# Side-chain replacements in a nanobody directed at RelE

The target was RelE, the toxin of a toxin–antitoxin module from Mycobacteriaceae. Its site comprised an N-terminal loop, a short strand, and a helical surface bearing both hydrophobic and acidic side chains.

Target sequence: MADRDAQPWRIELSKEVDQWLDTLPLKAKAQAVRALDLLSERGTELGMPHSRKLADRLWELRFRCERVNQRITSTVEPKRRIITLTTFGKQRNNKRKEVQRARNVLRRHRGDSR

Starting nanobody sequence: EVQLVESGGGLVQPGGSLRLSCAASGRTFSSYNMAWFRQAPGQEREFVAGIWRNGDSTLYADSVRGRFTNSRDNSKNTLYLQMNSLRAEDTAVYYCAASPLIVKTGRGWRVFLDYWGQGTLVTVSS

Modelled complex:
């Protein structure tokens, strides 16, 4: 049950995720928006099957986007902010590569924040 | 499936106040995050204020913070924008929008699944 008194989590889209959303037809975009809305309401309280920790400071939001099992990776920042990083469709052999890519993007994000 | 109608715009002197209303039709008002945007002539539509469906006013553009107050009354299906200390730069057509999601991007605040009103004109002039 969502906390009625808590401010929602503020979602910040990376350029990759923002541009990816623009590529989606209406129905797929609605599915992605619903998943992000759930993340905004629940934040760090969102768990499986919708969210999973991948590595230190790295999380994935999990949802169906038409025929694709989609992922959006993110990190948590102070003041109830969630910063998205990458997005990818889950395939049989792409998880390790995509997790490493997300870690590289996270490193760049943290370096730019210095 | 939601219809939005803004009202309350008009001519006001700098330093003055105005209260905008956005009336929504249907049961869907309580289901939506709501936002105000504005568009001055020759400029792109810009975010002004937002409020999530399960909270009070929580977001303002930097240019209006401290001067504008966004609020909602779910029993009347109405969104309000109280605008105080108005400046010439606030002159614009003001739009309300209903959206399941409000996010921050490199391009500013973004609203998805957009139901928009037709707008109400605010003119701040000496």
């Amino acid at each position: 049950m969502a906390d009625r008194d808590a401010q929602p989590w503020r979602i910040e889209l990376s350029k990759e995720v923002d541009q990816w959303l623009d590529t989606l037809p209406l129905k797929a975009k609605a599915q992605a928006v619903r998943a992000l809305d759930l993340l905004s309401e629940r934040g760090t309280e969102l768990g499986m099957p919708h969210s999973r920790k991948l590595a230190d400071r790295l999380w994935e939001l999990r949802f169906r986007c038409e025929r694709v099992n989609q992922r959006i990776t993110s990190t948590v920042e102070p003041k109830r902010r969630i910063i998205t990083l990458t997005t990818f469709g889950k395939q049989r052999n792409n998880k390790r590569k995509e997790v490493q890519r997300a870690r590289n993007v996270l490193r760049r994000h943290r370096g730019d924040s210095r | 499936e939601v219809q939005l109608v803004e009202s309350g715009g008009g001519l006001v002197q700098p330093g003055g106040s105005l209260r905008l209303s956005c009336a929504a039709s249907g049961r869907t008002f309580s289901s939506y995050n709501m936002a105000w945007f504005r568009q001055a002539p020759g400029q792109e539509r810009e975010f002004v204020a937002g409020i999530w469906r399960n909270g009070d006013s929580t977001l303002y553009a930097d240019s209006v913070r401290g001067r504008f107050t966004n609020s909602r009354d779910n029993s009347k299906n109405t969104l309000y924008l109280q605008m105080n200390s108005l400046r010439a730069e606030d002159t614009a057509v003001y739009y309300c929008a209903a959206s399941p999601l409000i996010v921050k991007t490199g391009r500013g605040w973004r609203v998805f699944l957009d139901y928009w009103g037709q707008g109400t004109l605010v003119t701040v002039s000496s």

Residues are numbered sequentially along each chain, not by an antibody convention. All structures and binding effects described here came from computation rather than experiment.

In the starting model, the nanobody's CDR3 loop lay along the target strand, Lys104 forming backbone hydrogen bonds with the target's Ile11 and Leu13. Pro100, Leu101, Val103 and Phe112 covered nearby hydrophobic target residues, while CDR2 reached the target's Pro8, Asp37 and Glu41. Each step modified the best design so far and was judged against it.

## Step 1. S31D + W52Y

The predicted effect of S31D + W52Y on affinity was strongly beneficial. In CDR2, Tyr52 packed against the target's Pro8, as tryptophan had; position 31, in CDR1, made no lasting contact before or after. The binder's Leu113 settled against the target's Lys29, Ala30 and Val33, although Arg53 lost its salt bridge to Glu41 and some other contacts lapsed. The added nonpolar packing may have helped, but neither replacement could be credited alone. Both were carried forward.

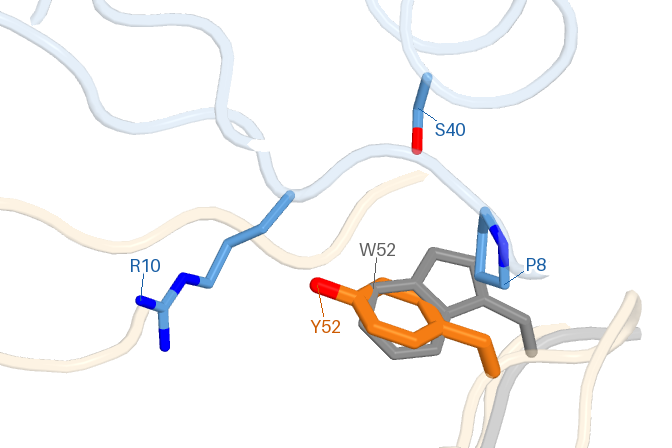
W52Y near the target's Pro8, Arg10 and Ser40, with the old side chain gray, the new one orange and target residues blue. Each close-up shows one of several predicted models, with close polar atoms joined by dashes; the text follows the consensus of the predictions, so the two can differ.

## Step 2. N54W + S57D

With N54W + S57D adopted, the target was predicted to be held more tightly. In CDR2, Asn54 had hydrogen-bonded to the target's Glu41; the broad tryptophan ring instead covered Pro8, Ser40 and Glu41. Ser57 had only grazed the target loop, whereas Asp57 packed on Pro8 and formed a salt bridge with Arg10. The binder's Arg53 regained Glu41, and its Asp56 hydrogen-bonded to the target's Gln7. Better packing and charge pairing were both plausible contributors, and both replacements were kept.

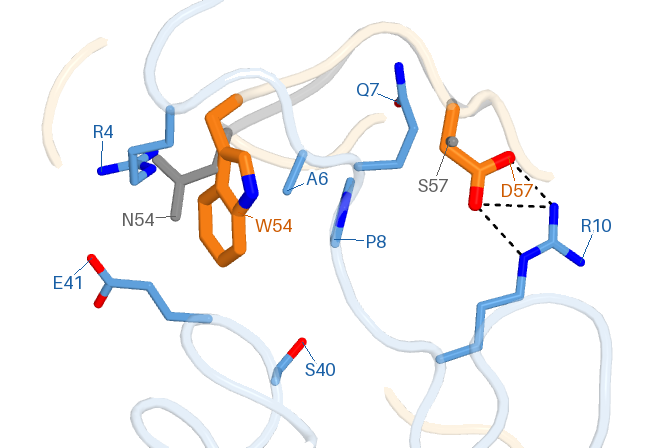
N54W and S57D beside the target's Gln7, Pro8, Arg10, Ser40 and Glu41.

## Step 3. Y52W + V103P

In the calculation, Y52W + V103P appeared to leave affinity much lower, and no reliable complex emerged. Val103, in CDR3, had rested on the target's Ile11 and Leu13. Proline restricts the backbone and lacks an amide hydrogen, so it may have disturbed the adjacent strand pairing. The simultaneous return to tryptophan beside the target's Pro8 left this inference uncertain. The variant was discarded.

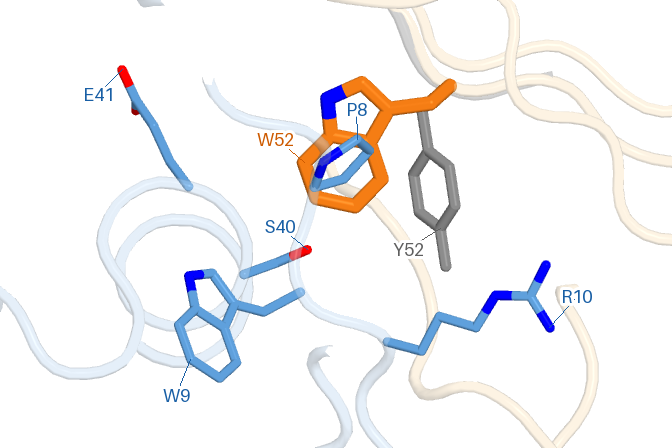
Y52W on the earlier design's pose, near the target's Pro8, Trp9 and Arg10.

## Step 4. D56K + F112Y

When D56K + F112Y was introduced, predicted binding was weakened. In CDR2, Lys56 lost the hydrogen bonds that aspartate had made to the target's Gln7, and neighboring Asp57 lost its salt bridge to Arg10. In CDR3, Tyr112 preserved phenylalanine's packing on the target's Leu13, Leu21 and Val33 and added a hydrogen bond to Asp18. The CDR2 losses probably outweighed this addition, and the pair was not retained.

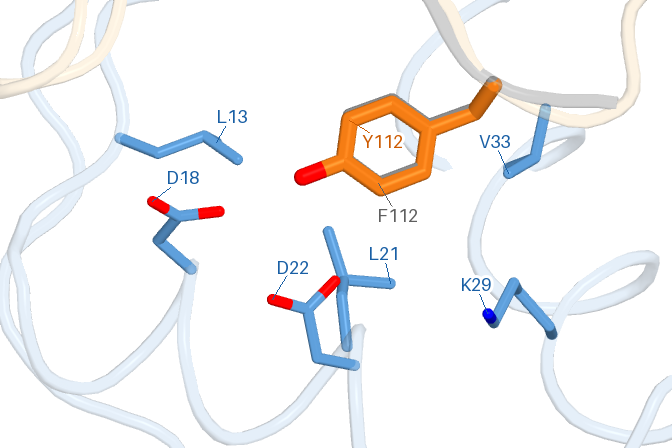
F112Y among the target's Leu13, Asp18, Leu21 and Val33.

## Step 5. L101Y + G106L

The computed effect of L101Y + G106L was severely detrimental, with no dependable binding geometry. Leu101 had fitted against the target's helical Val33 and Leu36, while Gly106 had just brushed Leu13. A rigid tyrosine might have crowded the helix, or losing glycine might have strained CDR3. Neither replacement was kept.

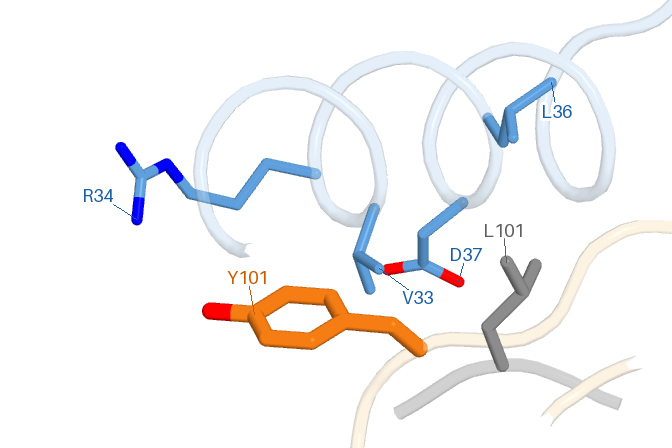
L101Y on the earlier design's pose, beside the target's Val33, Leu36 and Asp37.

## Step 6. Y52W + P100L

With Y52W + P100L, the target was expected to be held about equally tightly. Trp52 retained packing on the target's Pro8 and extended to Arg10. Leu100 only skimmed the target's Val33 and Asp37, where proline had packed on Val33, and the binder's Arg53 lost Glu41. Tryptophan thus seemed tolerable at position 52, pointing to V103P as the likelier problem in step 3. The step 2 design remained the best so far.

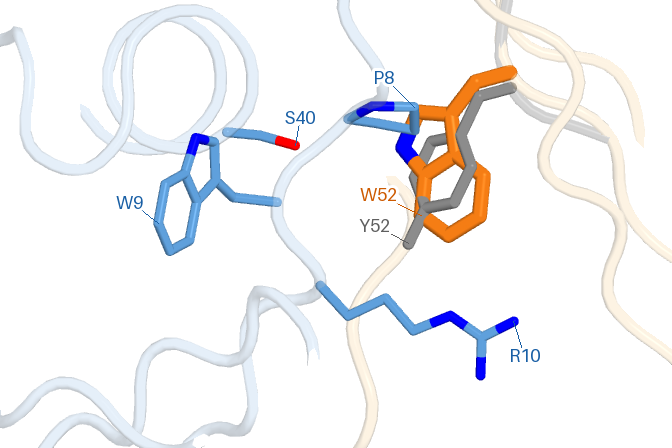
Y52W beside the target's Pro8, Trp9, Arg10 and Ser40.

## Step 7. W54N + V103I

W54N + V103I seemed to leave predicted affinity far lower. Isoleucine preserved valine's contacts with the target's Ile11 and Leu13, but Asn54 made only glancing contacts where tryptophan had packed on Pro8, Ser40 and Glu41. The binder's Arg53 also lost Glu41, and Asp56 lost Gln7, suggesting that the large ring had helped seat CDR2. The pair was set aside.

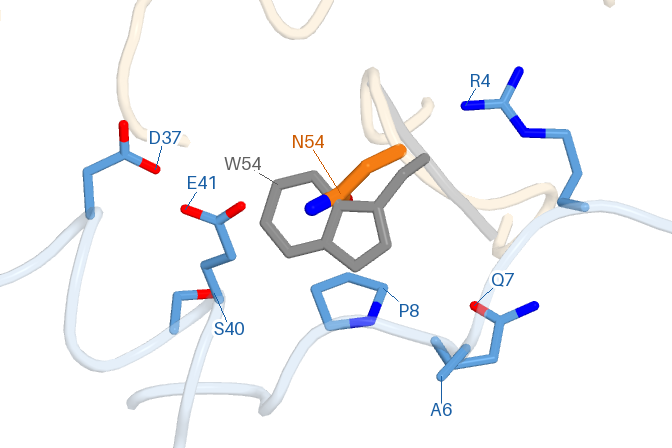
W54N near the target's Gln7, Pro8, Ser40 and Glu41.

## Step 8. R53S + L59I

Introducing R53S + L59I greatly weakened modelled binding. Short, neutral Ser53 could not reproduce arginine's salt bridges to the target's Asp37 and Glu41. Ile59, branched closer to the backbone than leucine, no longer packed on the target's Arg10, and the binder's Asp56 released Gln7. Both CDR2 replacements removed contacts, so either could have been responsible. Neither was adopted.

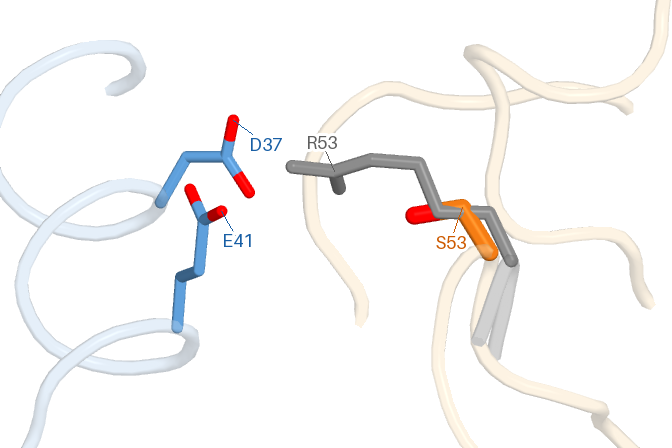
R53S opposite the target's Asp37 and Glu41.

## Step 9. Y52R + G55D

The predicted effect of Y52R + G55D on affinity was strongly detrimental. Arg52 still packed on the target's Pro8 and added hydrogen bonds to the backbone of Pro8 and Trp9, but brought positive charge close to Arg10. Asp55 packed on Pro8, which glycine had scarcely reached. Meanwhile, the binder's Arg53 lost Glu41 and Asp56 lost Gln7. Charge repulsion or a distorted CDR2 turn may have overridden the new contacts, and the variant was dropped.

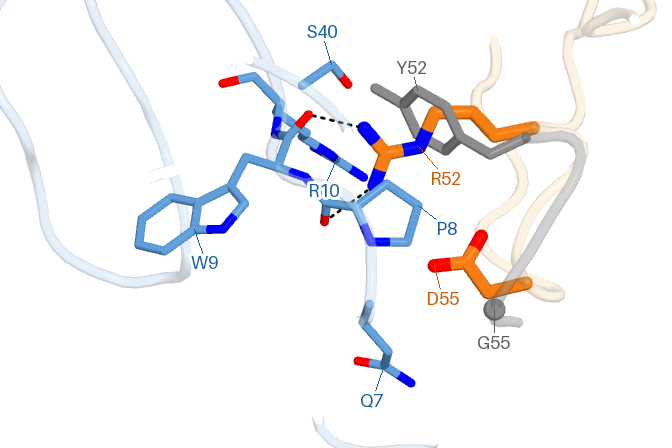
Y52R and G55D near the target's Gln7, Pro8, Trp9 and Arg10.

## Step 10. W54N + P100S

With W54N + P100S adopted, the target was predicted to be held much more weakly. Asn54 again merely skirted the target loop, and Ser100 only grazed Val33. The binder's Asp56 lost its hydrogen bonds to the target's Gln7; Asp57 gained one there but left Pro8. The resemblance to step 7 strengthened the case for tryptophan at position 54, and the pair was not kept.

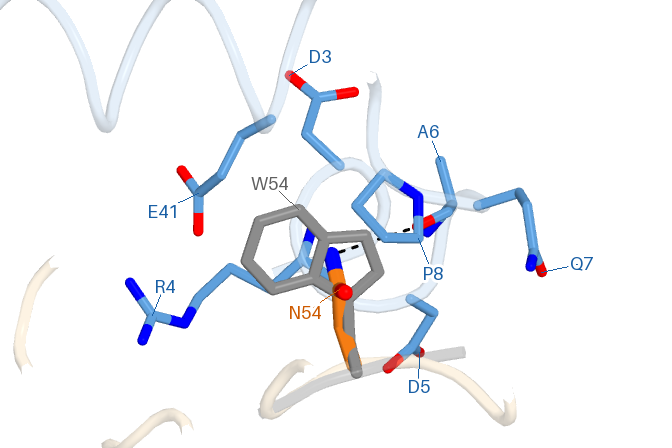
W54N beside the target's Asp5, Ala6, Pro8 and Glu41.

## Step 11. T58Q + P100F

T58Q + P100F appeared to leave computed affinity higher. In CDR2, Gln58 lay at the fringe of the target's Arg10, as threonine had. In CDR3, Phe100 made only light contact with the target's Val33 and Asp37, where proline had packed on Val33. The contacts did not explain the gain. Both replacements entered the best design so far.

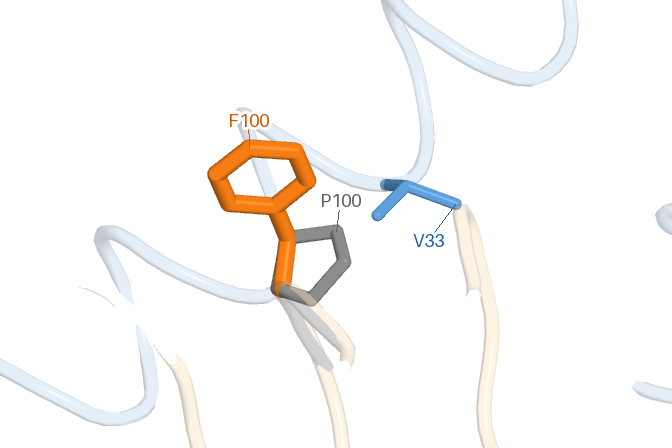
P100F beside the target's Val33.

## Step 12. Y52D + L101Y

When Y52D + L101Y was introduced, predicted binding was sharply weakened, and the complex could not be modelled with confidence. Aspartate removed the ring lying against the target's Pro8, while tyrosine displaced the leucine fitted against Val33, Leu36 and Asp37. Either change could have spoiled nonpolar packing, and both were discarded.

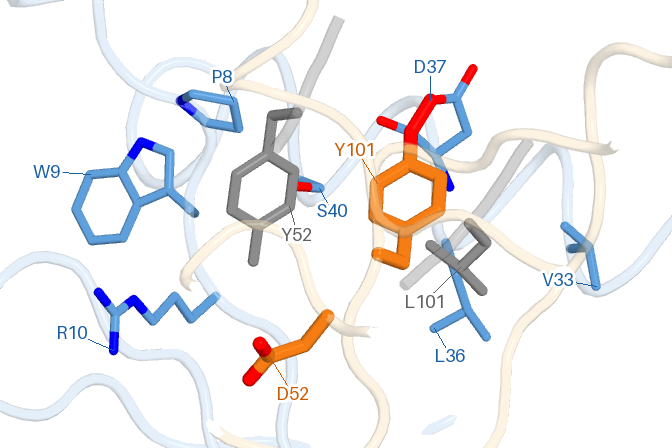
L101Y and Y52D near the target's Pro8, Arg10, Val33, Leu36 and Asp37.

## Step 13. L59I + T105L

The expected effect of L59I + T105L on affinity was highly detrimental, and no trustworthy pose was found. Thr105, in CDR3, had packed between the target's Leu13 and Asp18, where a larger, wholly nonpolar side chain might fit poorly. However, L59I had also lost contact with the target's Arg10 in step 8, so the cause remained ambiguous. Neither was retained.

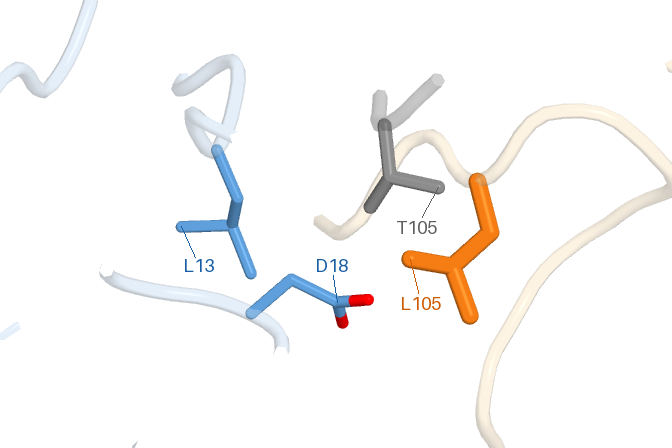
T105L beside the target's Leu13 and Asp18.

## Step 14. L101Y + R110H

With L101Y + R110H, the target was expected to be held far more weakly, and the binder's placement became uncertain. Arg110, in CDR3, had formed salt bridges with the target's Asp18 and Asp22, a role ill suited to shorter, mostly neutral histidine. Tyr101 had now accompanied an unresolved complex with three different partners, suggesting a poor fit against the target helix. The variant was rejected.

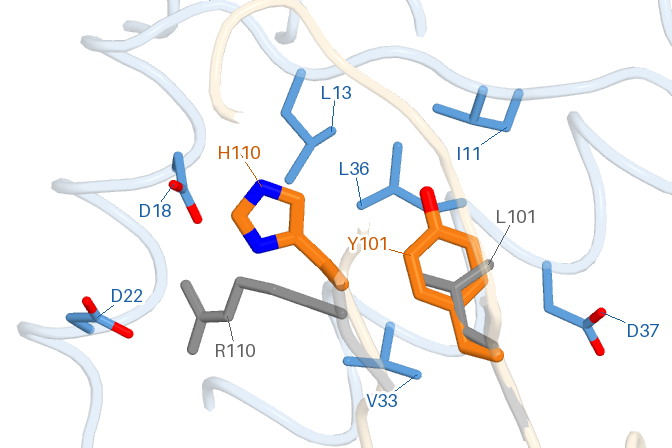
L101Y and R110H on the earlier design's pose, near the target's Asp18, Asp22, Val33, Leu36 and Asp37.

## Step 15. L101T + K104S

L101T + K104S seemed to leave predicted affinity much lower, with no reliable bound arrangement. Threonine offered less nonpolar surface than leucine to the target's Val33 and Leu36. Serine could in principle preserve Lys104's backbone hydrogen bonds, but lacked the long side chain that had lain against the target's Glu12. Either loss might have loosened CDR3, and neither replacement was kept.

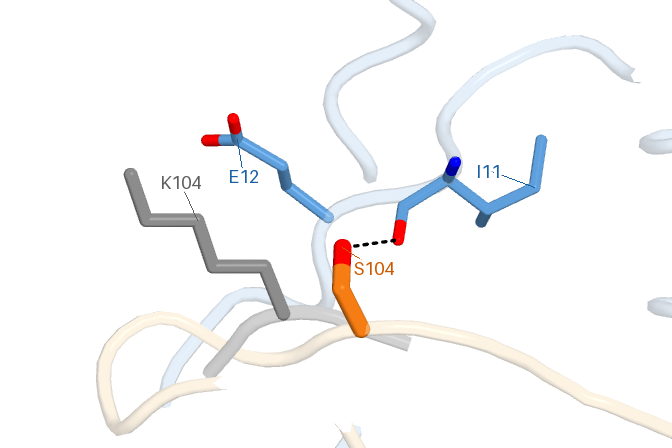
K104S beside the target's Ile11 and Glu12.

## Step 16. G55N + T105S

Introducing G55N + T105S greatly weakened computed binding. Asn55 packed on the target's Pro8 and Trp54 reached Ser40, but the binder's Arg53 lost Glu41 and Asp56 lost Gln7. Step 9 had shown the same losses, suggesting that the CDR2 turn depended on glycine's flexibility. Ser105 hydrogen-bonded to the target's Asp18 but, lacking threonine's methyl group, no longer packed on Leu13. The pair was set aside.

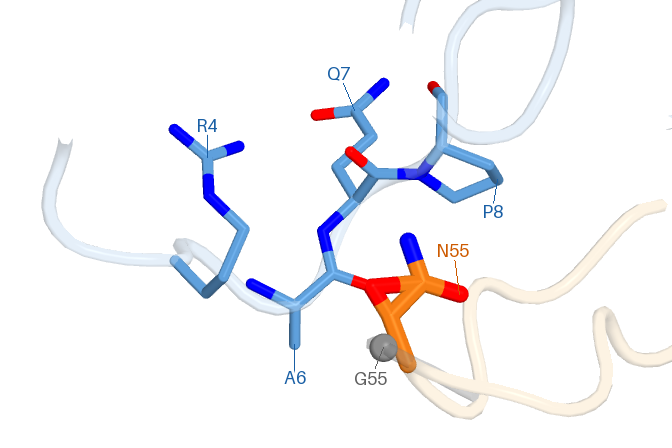
G55N near the target's Arg4, Ala6, Gln7 and Pro8.

## Step 17. Y52K + R107L

The predicted effect of Y52K + R107L was severely detrimental, leaving no credible model of the complex. Lysine exchanged the ring on the target's Pro8 for a positive charge near Arg10. Leucine, in CDR3, removed the charge with which Arg107 had engaged the target's Asp18 and Asp22. Both changes plausibly worsened the electrostatic match, and both were dropped.

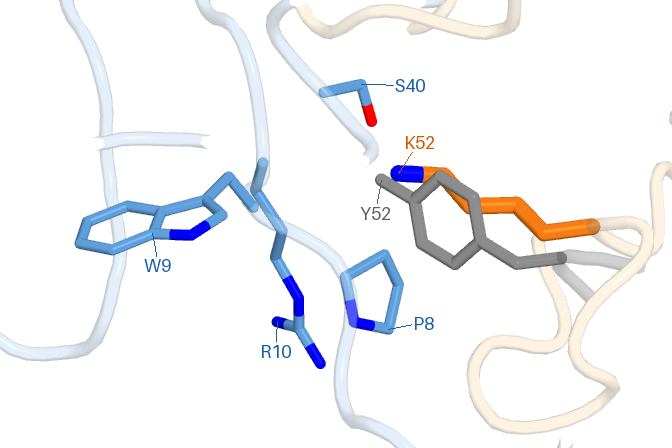
Y52K near the target's Pro8, Trp9, Arg10 and Ser40.

## Step 18. R53K + R110H

With R53K + R110H adopted, the target was predicted to be held much more weakly. Lys53 kept the salt bridge to the target's Asp37 but not to Glu41, perhaps because its amino group spans less than arginine's guanidinium. His110 made no persistent contact, forfeiting the pairing with the target's Asp18 and Asp22. Neither replacement was carried forward.

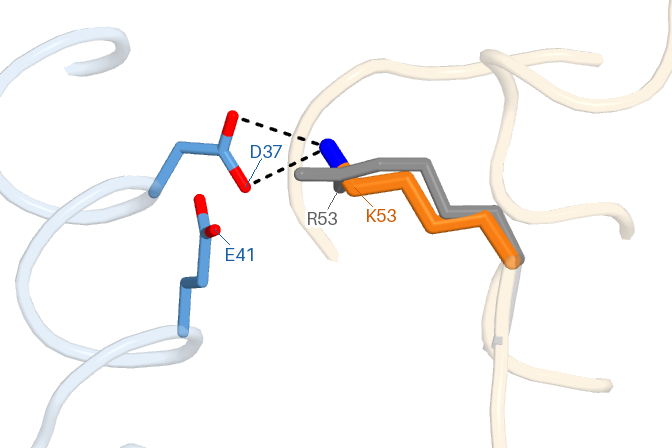
R53K opposite the target's Asp37 and Glu41.

## The resulting design and the target's preferences

The best design overall came from step 11 and carried S31D + W52Y + N54W + S57D + T58Q + P100F. It was predicted to bind far better than the starting nanobody, with a confidently modelled interface.

Final nanobody sequence: EVQLVESGGGLVQPGGSLRLSCAASGRTFSDYNMAWFRQAPGQEREFVAGIYRWGDDQLYADSVRGRFTNSRDNSKNTLYLQMNSLRAEDTAVYYCAASFLIVKTGRGWRVFLDYWGQGTLVTVSS

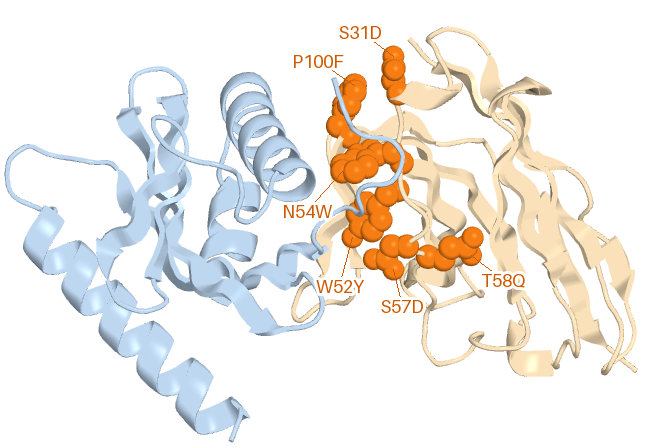
The final complex, with the target pale blue, the binder pale orange and side chains differing from the start shown as orange spheres.

Because replacements were made in pairs, individual preferences remained inferences. In CDR3, the predictions favored backbone pairing of Lys104 with the target strand, flanked by a branched aliphatic residue at 103 and threonine at 105. Leu101, Phe112 and Leu113 supplied nonpolar packing around the target's Val33, while Arg107 and Arg110 matched its Asp18 and Asp22.

In CDR2, they favored an aromatic ring at 52 and tryptophan at 54 against the target's Pro8, arginine at 53 for Asp37 and Glu41, and glycine at 55. Aspartates at 56 and 57 served the target's Gln7 and Arg10, with Leu59 also packing on Arg10.

The predictions argued against a charged residue at binder position 52, asparagine at 54, isoleucine at 59, tyrosine or threonine at 101, proline at 103, and removal of the arginines facing the target's acidic patches.